# Fitting a nanobody to a DUF2911 protein

How can a binder grip a surface made mostly of loops, where oily side chains lie among charges and backbone groups that need hydrogen-bond partners? This site on a DUF2911 domain-containing protein from Flavobacteriales poses that problem. All structures and outcomes here are computed predictions, not measurements.

Target: MKKLLFALCISASALGFAQDYSVPAASPRQKVEQQFSMSKISIDYGRPGVKGRKIFGELVPYGQVWRAGANSSTKITFGQSVNFGGKTVPAGTYGLFIIPTEKEWKVILNKDFQQWGAYTYDPKQDVVDVTVPVNKLADKQEWFEITLNPTDENSGNLVIKWDMAEAEVALKPAKLDAVIKISDKLKEIKKIETDAAKAKS

Starting nanobody: EVQLVESGGGLVQPGRSLTLSCAASGSISDLYISGWYRQAPGKQRELVAAIKDGIRIYADSVKGRFTISRDNAKNSIYLQMNSLRPEDTALYYCARINTLIIGKAYWGQGTQVTVSS

In silico complex, binder last:
């Protein structure tokens, strides 16, 4: 009885953790969700490593369309209309692509977020492109990284880093005055709910 | 330089099966995905199936009928084609496609599959 119970406990512990195991990915996928203004921005992308290779100018040739990720395309979803590096982008999901040069990156949002394995890109589906300077990093970014760094309650920077290179795209609401009006109405609605809860107590 | 060699095409009757094979002559970086594409007369080349890191995808027109597989030891990929239809008639290409850079790929010469009575 004691040996059988001990064997069951050991088996359950070992096998329970293994049920959701997968083969480790060469380029792990990451999903990031960040509050932004009155909504959210989501980023879904693959993260290749440098792995002792030369990246920009070799693995990623200058002047060619780079997927800015690995495997499935990088997807960025805006929960509201945004100003993306000075250009208006409606709410929705977009594929993110980059054409790098040594000093500048052209960051492209495209309506067609590619099927895995098809690896097509149609520039006629581009919504916007913005050209931003490339900054040199002090330390190597081994694993390709995209972050959204807030600058205030309604604004942020989309930061793209790999190897020794970094680029940033400023993000703001498409129309700040509309956001302020909507936020004020949402605060009024929340006060109604809070007042109703107090009356009940 | 990597060369891709397809084999296994042919003429078959509807409802029958074929297996396509593709061997690579050299080492290919883990940054490439392996796939099968096809081109029917007068049509554009289209994806049939792709595989990387154990993840498989298929065109909607072949799901449930075709299976892609890989043998790393033989540096080869395969396409098992079951329940073949006349609309599967095409030149089938093996490919290794760069997952970072648009338009960078290795292509085979193609193997003809004809499905006819």
């Amino acid at each position: 009885m004691k040996k059988l119970l001990f064997a069951l406990c050991i088996s359950a512990s070992a096998l329970g953790f293994a049920q959701d195991y997968s083969v480790p990915a060469a380029s792990p996928r990451q999903k990031v969700e960040q509050q932004f203004s009155m909504s959210k921005i989501s980023i879904d992308y693959g993260r290749p490593g440098v792995k002792g290779r030369k990246i920009f100018g070799e693995l990623v040739p200058y002047g060619q369309v780079w997927r800015a990720g690995a495997n499935s395309s990088t997807k960025i979803t805006f929960g509201q209309s945004v100003n993306f590096g000075g250009k208006t982008v409606p709410a929705g999901t977009y594929g993110l692509f980059i054409i790098p040069t040594e000093k500048e990156w052209k960051v492209i949002l495209n309506k067609d977020f590619q099927q895995w394995g098809a690896y097509t890109y149609d520039p006629k589906q581009d919504v916007v492109d913005v050209t931003v300077p490339v900054n040199k990093l002090a330390d190597k970014q081994e694993w390709f990284e995209i972050t959204l760094n807030p600058t205030d309650e309604n604004s942020g920077n989309l930061v793209i880093k790999w190897d020794m290179a970094e680029a940033e795209v400023a993000l703001k609401p498409a129309k700040l005055d509309a956001v302020i009006k909507i936020s004020d109405k949402l605060k009024e609605i929340k006060k109604i709910e809070t007042d109703a809860a107090k009356a009940k107590s | 330089e990597v060369q891709l060699v397809e084999s296994g095409g042919g003429l078959v009757q509807p409802g029958r099966s074929l297996t396509l094979s593709c061997a690579a002559s050299g080492s290919i970086s883990d940054l490439y995905i392996s796939g099968w594409y096809r081109q029917a007369p007068g049509k554009q080349r289209e994806l049939v199936a792709a595989i990387k890191d154990g993840i498989r995808i298929y065109a909607d027109s072949v799901k449930g009928r075709f299976t892609i597989s890989r043998d790393n030891a033989k540096n080869s990929i395969y396409l098992q084609m079951n329940s073949l239809r006349p609309e599967d008639t095409a030149l089938y290409y093996c490919a290794r496609i760069n997952t970072l850079i648009i338009g960078k790929a290795y292509w085979g010469q193609g193997t003809q599959v004809t499905v006819s009575s």

Numbering is sequential along each chain, not by an antibody scheme. Substitutions are always in the binder, whose binding loops are CDR1, CDR2 and CDR3. Each design modifies the running best, initially the starting nanobody, and is compared with it.

## 1. I57N, N98S

Binder Ile57 in CDR2 rests on target Trp116, while CDR3 Asn98 makes a backbone hydrogen bond to target Arg67. What do I57N and N98S do?

The pair is computed to be favorable and becomes the running best. Asn57 keeps the packing and hydrogen-bonds to Trp116's backbone, while Ser98 only grazes target Tyr119. The new bond may help, though neither substitution is tested alone.

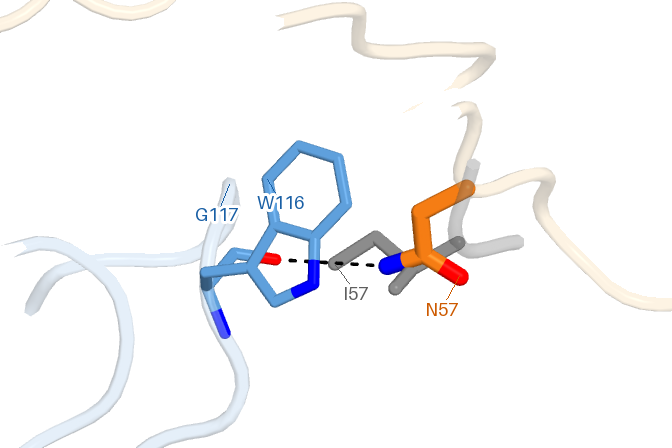
I57N beside target Trp116 and Gly117, with the old side chain gray, the new one orange and target residues blue. The close-ups each come from a single predicted structure, whose polar contacts are dashed; the description keeps to bonds found in a majority of the models.

## 2. I101V

CDR3 Ile101 lies against target Val60, Pro61, Gln64 and Trp66. How does I101V fare?

It is computed to be favorable and is carried forward. Val101 retains Val60 and Pro61, while its neighbors gain contacts with target Pro48, Tyr119 and Thr120, suggesting that the loop settles differently.

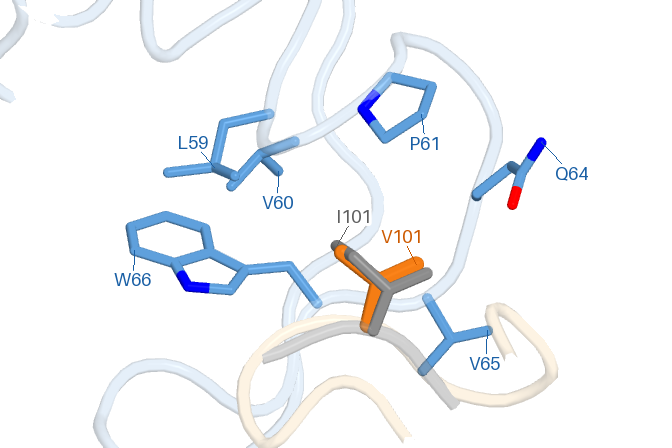
I101V near target Val60, Pro61, Gln64 and Trp66.

## 3. D30G, D53F, L100I

Binder Asp30 forms salt bridges with target Lys51 and Arg53, and binder Asp53 bonds to target Ala26's backbone. CDR3 Leu100 nestles among target Pro48, Leu59, Ala70 and Trp162. What follows from D30G, D53F and L100I?

This design is computed to be strongly unfavorable, with no reliable binding arrangement. Lost polar contacts or altered branching at position 100 could be responsible.

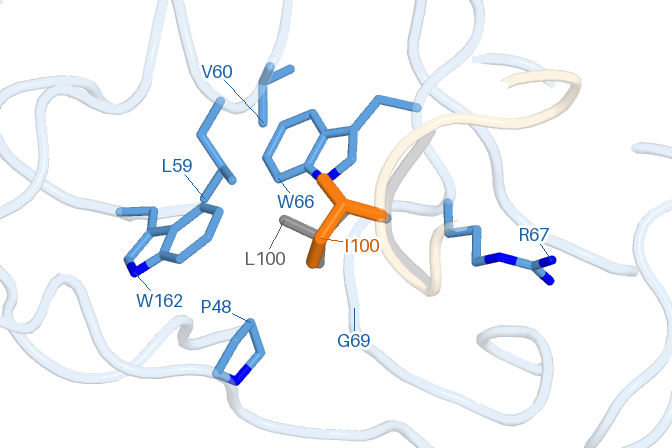
L100I among target Pro48, Leu59, Arg67 and Trp162.

## 4. I33R, L100G, K104E

CDR1 Ile33 touches target Trp116 and Tyr119, binder Leu100 occupies its nonpolar pocket, and binder Lys104 bonds to the backbone of target Glu58 and Leu59. What about I33R, L100G and K104E?

Together they are computed to be highly unfavorable, leaving the binder's placement uncertain. Glycine would empty the pocket, and either new charge might be poorly accommodated.

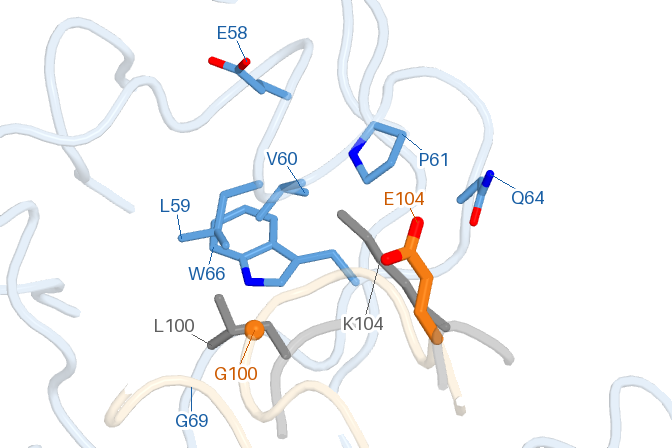
L100G and K104E laid onto the earlier design's pose, near target Glu58, Leu59 and Trp66.

## 5. I55L, L100I, I102W

Binder Ile55 meets target Trp116. Near the pocket-filling Leu100, CDR3 Ile102 contacts target Val65, Arg67 and Tyr119 through Tyr121. How do I55L, L100I and I102W compare?

The combination is computed to be unfavorable. Leu55 keeps its contact and Trp102 also reaches target Phe97, Gln114 and Ala118, but Ile100 loses target Leu59 and Ala70. Poorer pocket packing may outweigh the gains.

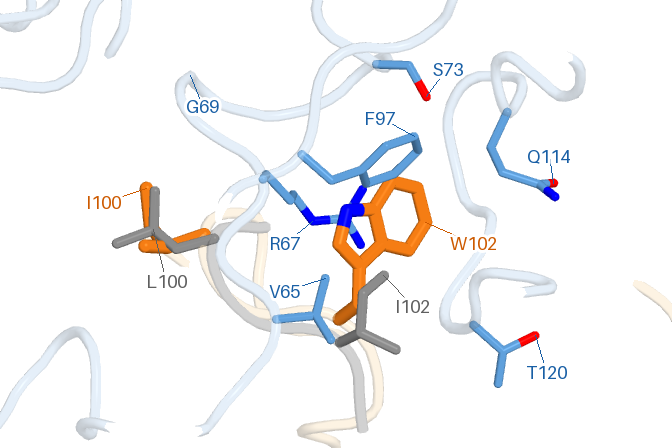
I102W and L100I with target Val65, Arg67, Phe97 and Gln114.

## 6. L31F, K52Y, L100N

CDR1 Leu31 leans on target Arg53 and Leu59, CDR2 Lys52 on target Asn71, and binder Leu100 on its pocket. What happens with L31F, K52Y and L100N?

The result is computed to be markedly unfavorable, and no dependable complex emerges. Burying a polar amide may be costly, although the added rings could also crowd the interface.

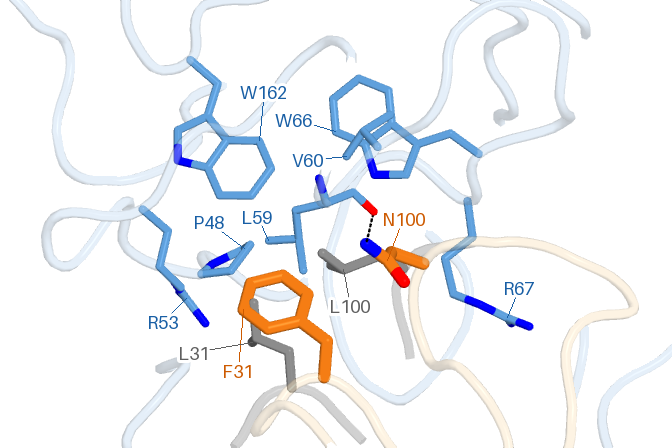
L100N and L31F near target Pro48, Arg53, Leu59 and Trp162.

## 7. I97L, S98P

CDR3 Ile97 sits against target Tyr119, which binder Ser98 just brushes. What is the effect of I97L and S98P?

They are computed to be strongly unfavorable. Leu97 keeps Tyr119 and Pro98 gains a backbone bond with target Ala118, but CDR1 loses contacts with target Lys51, Arg53 and Tyr119. Proline's rigidity may shift the binder.

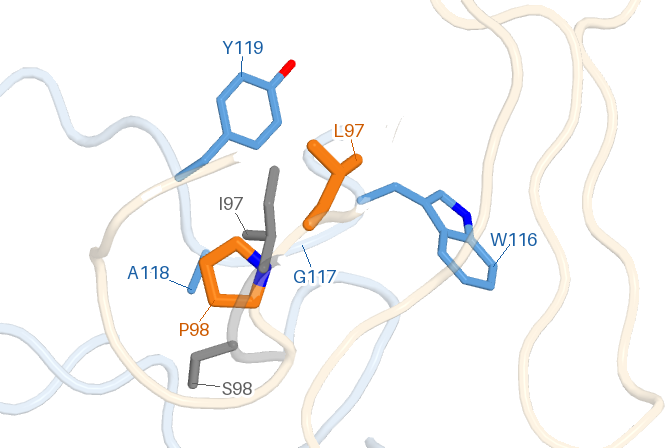
I97L and S98P beside target Ala118 and Tyr119.

## 8. A50L, D53S

In CDR2, Ala50 touches target Trp116 and Asp53 bonds to target Ala26's backbone. Where do A50L and D53S lead?

This pair is computed to be unfavorable. Neither new residue holds a consistent contact, and binder Tyr37 loses its bond to target Gly117. Leucine may be too bulky here, or the aspartate's bond may be missed.

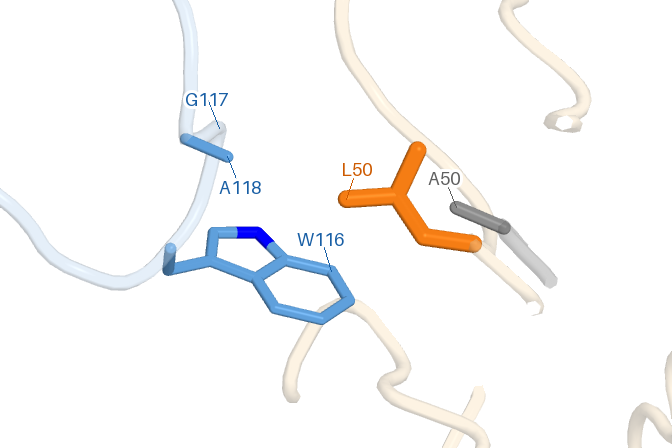
A50L near target Trp116, Gly117 and Ala118.

## 9. D53T, I55M, T99S

Binder Asp53 and Ile55 meet target Ala26 and Trp116, respectively. CDR3 Thr99 bonds through its backbone to target Arg67 and touches target Asn71 and Tyr119. How do D53T, I55M and T99S fare?

The set is computed to be very unfavorable. Losing threonine's methyl group might loosen CDR3, but without a trustworthy structure the cause remains open.

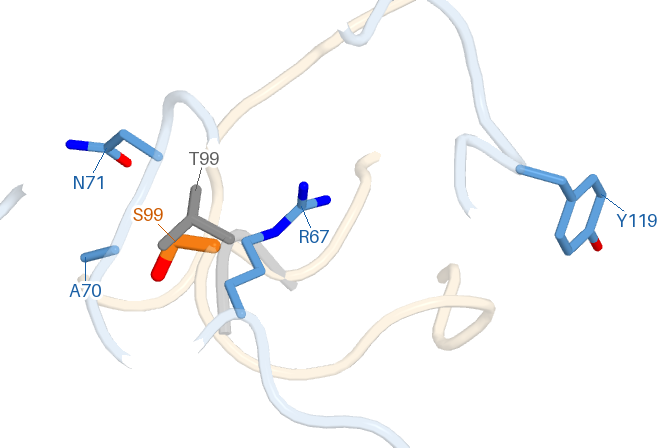
T99S with target Arg67, Ala70, Asn71 and Tyr119.

## 10. I33W, V101M, I102W

Binder Ile33 contacts target Trp116 and Tyr119, binder Val101 meets target Val60 and Pro61, and binder Ile102 lies between target Val65 and Tyr121. What do I33W, V101M and I102W bring?

This design is computed to be favorable and becomes the running best. On the target, Trp33 spans Arg67, Asn71, Trp116 and Gly117, Met101 adds Gln64 and Trp66, and Trp102 adds Ser73, Phe97, Gln114 and Ala118. Binder Thr99 and Gly103 gain backbone bonds. Broader packing and backbone pairing plausibly outweigh binder Asp30's lost salt bridges.

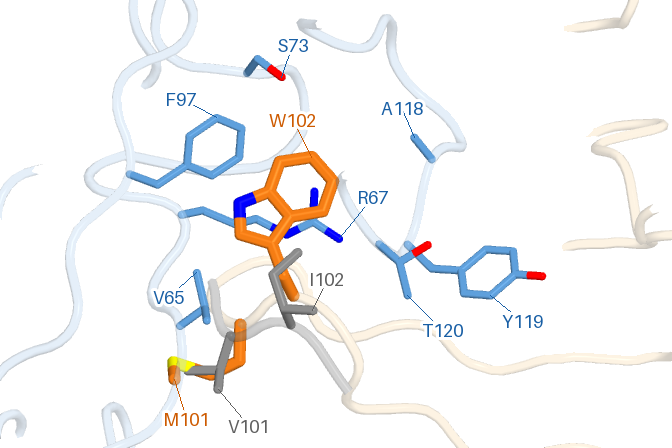
I102W and V101M near target Val65, Arg67, Ser73 and Phe97.

## 11. L31V, W33I, M101V

Binder Leu31 touches target Arg53 and Leu59, binder Trp33 bridges target Asn71 and Trp116, and binder Met101 stretches from target Val60 to Trp66. What results from L31V, W33I and M101V?

The trio is computed to be strongly unfavorable. Val31 scarcely reaches its partners, Ile33 keeps only Trp116, and Val101 only Val60 and Pro61. Thinner packing is the likely cause.

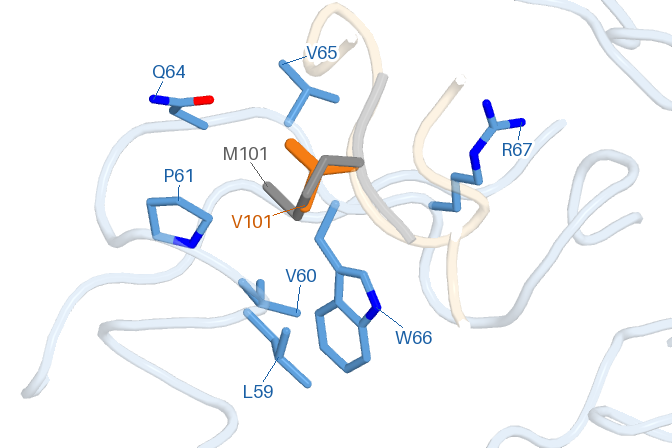
M101V beside target Val60, Pro61, Gln64 and Trp66.

## 12. L31V, L100F

Binder Leu31 rests on target Arg53 and Leu59, and binder Leu100 on target Pro48 and Trp162. How are L31V and L100F received?

They are computed to be highly unfavorable, with no convincing placement. Phenylalanine may overfill the pocket while valine falls short of its partners.

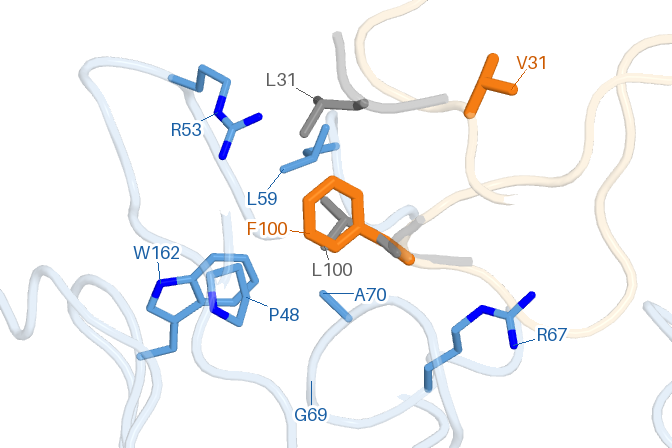
L100F and L31V among target Pro48, Arg53, Leu59 and Trp162.

## 13. W33I, W102V

Binder Trp33 and Trp102 both touch target Arg67 and the loop carrying target Trp116. What changes with W33I and W102V?

The design is computed to be unfavorable. Ile33 meets target Trp116 and Tyr119, and Val102 meets target Val65, Phe97 and Tyr121. Binder Asp30's salt bridges return, apparently without repaying the reduced packing and lost CDR3 backbone bonds.

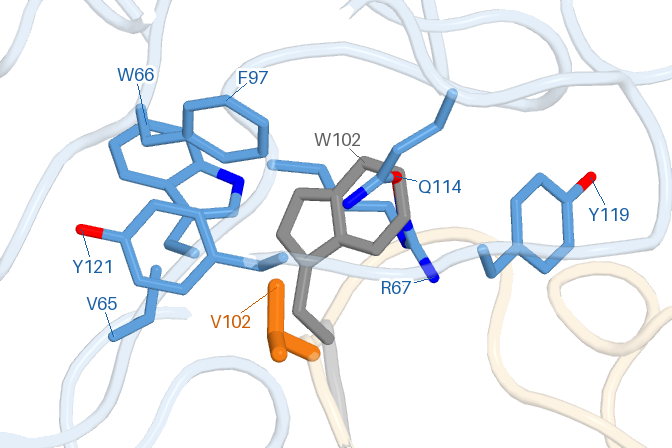
W102V with target Val65, Phe97 and Tyr121.

## 14. W33I, T99I

Binder Trp33 and Thr99 each engage target Arg67 and Asn71. What comes of W33I with T99I?

This pairing is computed to be sharply unfavorable. Ile33 retains only target Trp116, while Ile99 keeps the backbone bonds and adds target Ala70. The missing ring may contribute, but the contacts do not explain so large a drop.

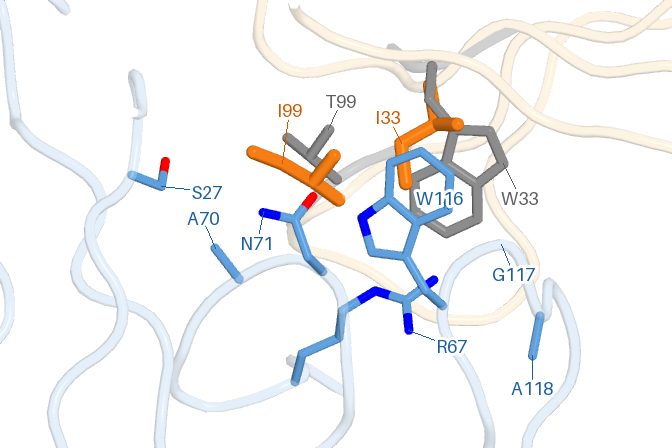
T99I and W33I near target Arg67, Ala70, Asn71 and Trp116.

## 15. W102I

Binder Trp102 covers a patch including target Val65, Arg67, Phe97 and Tyr119. What does W102I do alone?

The substitution is computed to be strongly unfavorable, and the binder cannot be placed reliably. In this sequence, the broad indole ring appears to anchor CDR3.

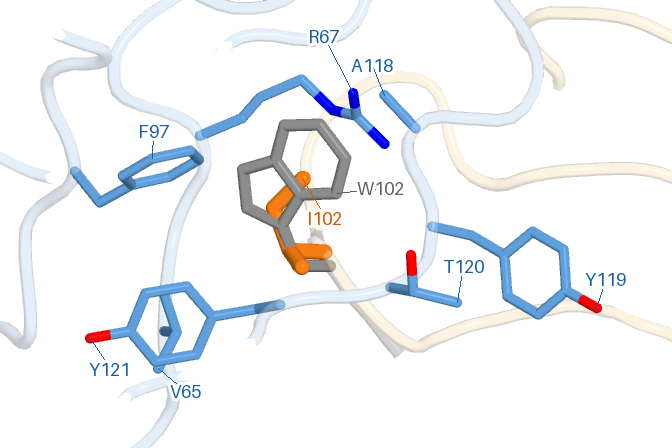
W102I among target Val65, Arg67, Phe97 and Tyr119.

## 16. W33I, M101V

Binder Trp33 reaches target Asn71 and Trp116, while binder Met101 lies along target Val60, Pro61, Gln64 and Trp66. How do W33I and M101V fare?

They are computed to be unfavorable. Ile33 holds only Trp116, and Val101 merely skims the surface. The drop is smaller than in design 11, which also has L31V, suggesting that binder Leu31's reach matters here.

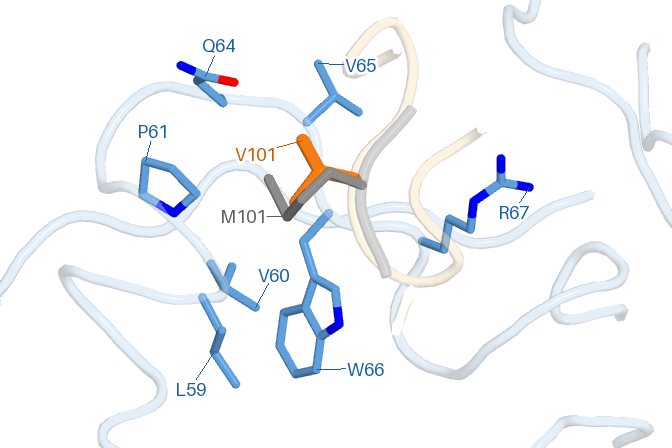
M101V near target Val60, Pro61, Gln64 and Trp66.

## 17. W33I, M101I, W102V

Binder Trp33 and Trp102 lie against target Arg67, with binder Met101 beside target Trp66. What follows from W33I, M101I and W102V?

The result is computed to be unfavorable. Ile101 keeps methionine's partners, but Ile33 and Val102 cover less surface, and binder Thr99 and Gly103 lose backbone bonds. The resemblance to design 13 points to the missing tryptophans.

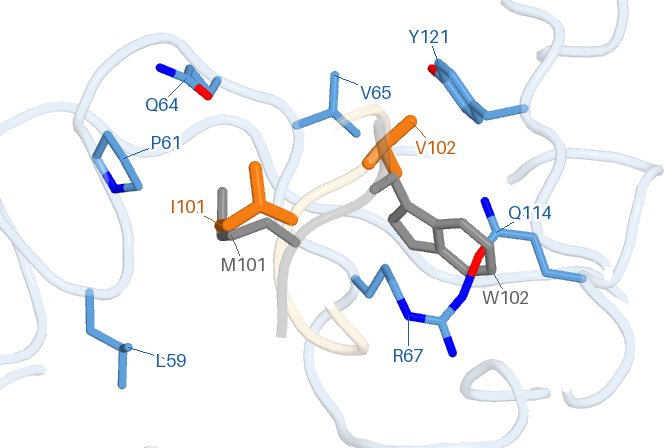
W102V and M101I with target Pro61, Gln64, Val65 and Tyr121.

## 18. L31V, W33I, W102I

Binder Leu31 meets target Arg53 and Leu59, while binder Trp33 and Trp102 reach target Asn71 and Phe97, respectively. What about L31V, W33I and W102I?

Together they are computed to be unfavorable. Val31 makes only glancing contact, Ile33 loses Asn71, and Ile102 keeps Phe97 within a smaller patch. The penalty is milder than for W102I alone, which the contacts do not explain, so these effects seem not to add simply.

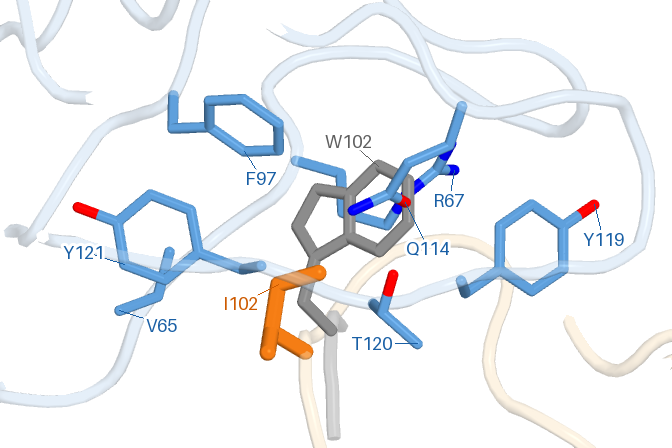
W102I beside target Val65, Arg67, Phe97 and Tyr121.

## What this target wants

Design 10 is the overall best, carrying I33W, I57N, N98S, I101M and I102W relative to the start. It is computed to be far more favorable than the starting nanobody, with moderate confidence in its interface.

Final nanobody: EVQLVESGGGLVQPGRSLTLSCAASGSISDLYWSGWYRQAPGKQRELVAAIKDGIRNYADSVKGRFTISRDNAKNSIYLQMNSLRPEDTALYYCARISTLMWGKAYWGQGTQVTVSS

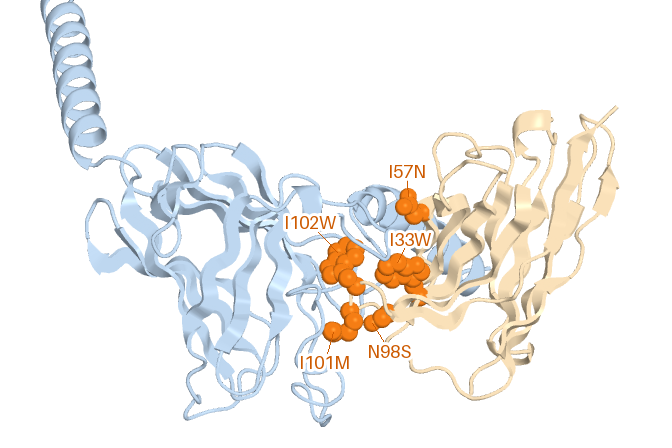
The whole final complex, with the target pale blue, the binder pale orange and side chains that differ from the start as orange spheres.

The predictions favor a CDR3 whose backbone pairs with target Val65, Arg67, Asn71 and Tyr119. Among binder side chains, they favor leucine at 100 against target Pro48 and Trp162, and tryptophan at 102 against target Phe97, accompanied by tryptophan at 33. Binder position 101 appears more permissive: valine improves on isoleucine in one setting, while methionine accompanies the tryptophans. Binder Leu31 and Thr99 are favored too, as are a small Ala50 and a hydrogen-bonding Asn57 beside target Trp116.

The predictions disfavor shrinking the tryptophans, even when salt bridges return. They also disfavor designs that replace binder Leu100 or Thr99, put proline at 98 or add bulk at 50, though those substitutions appear only alongside others.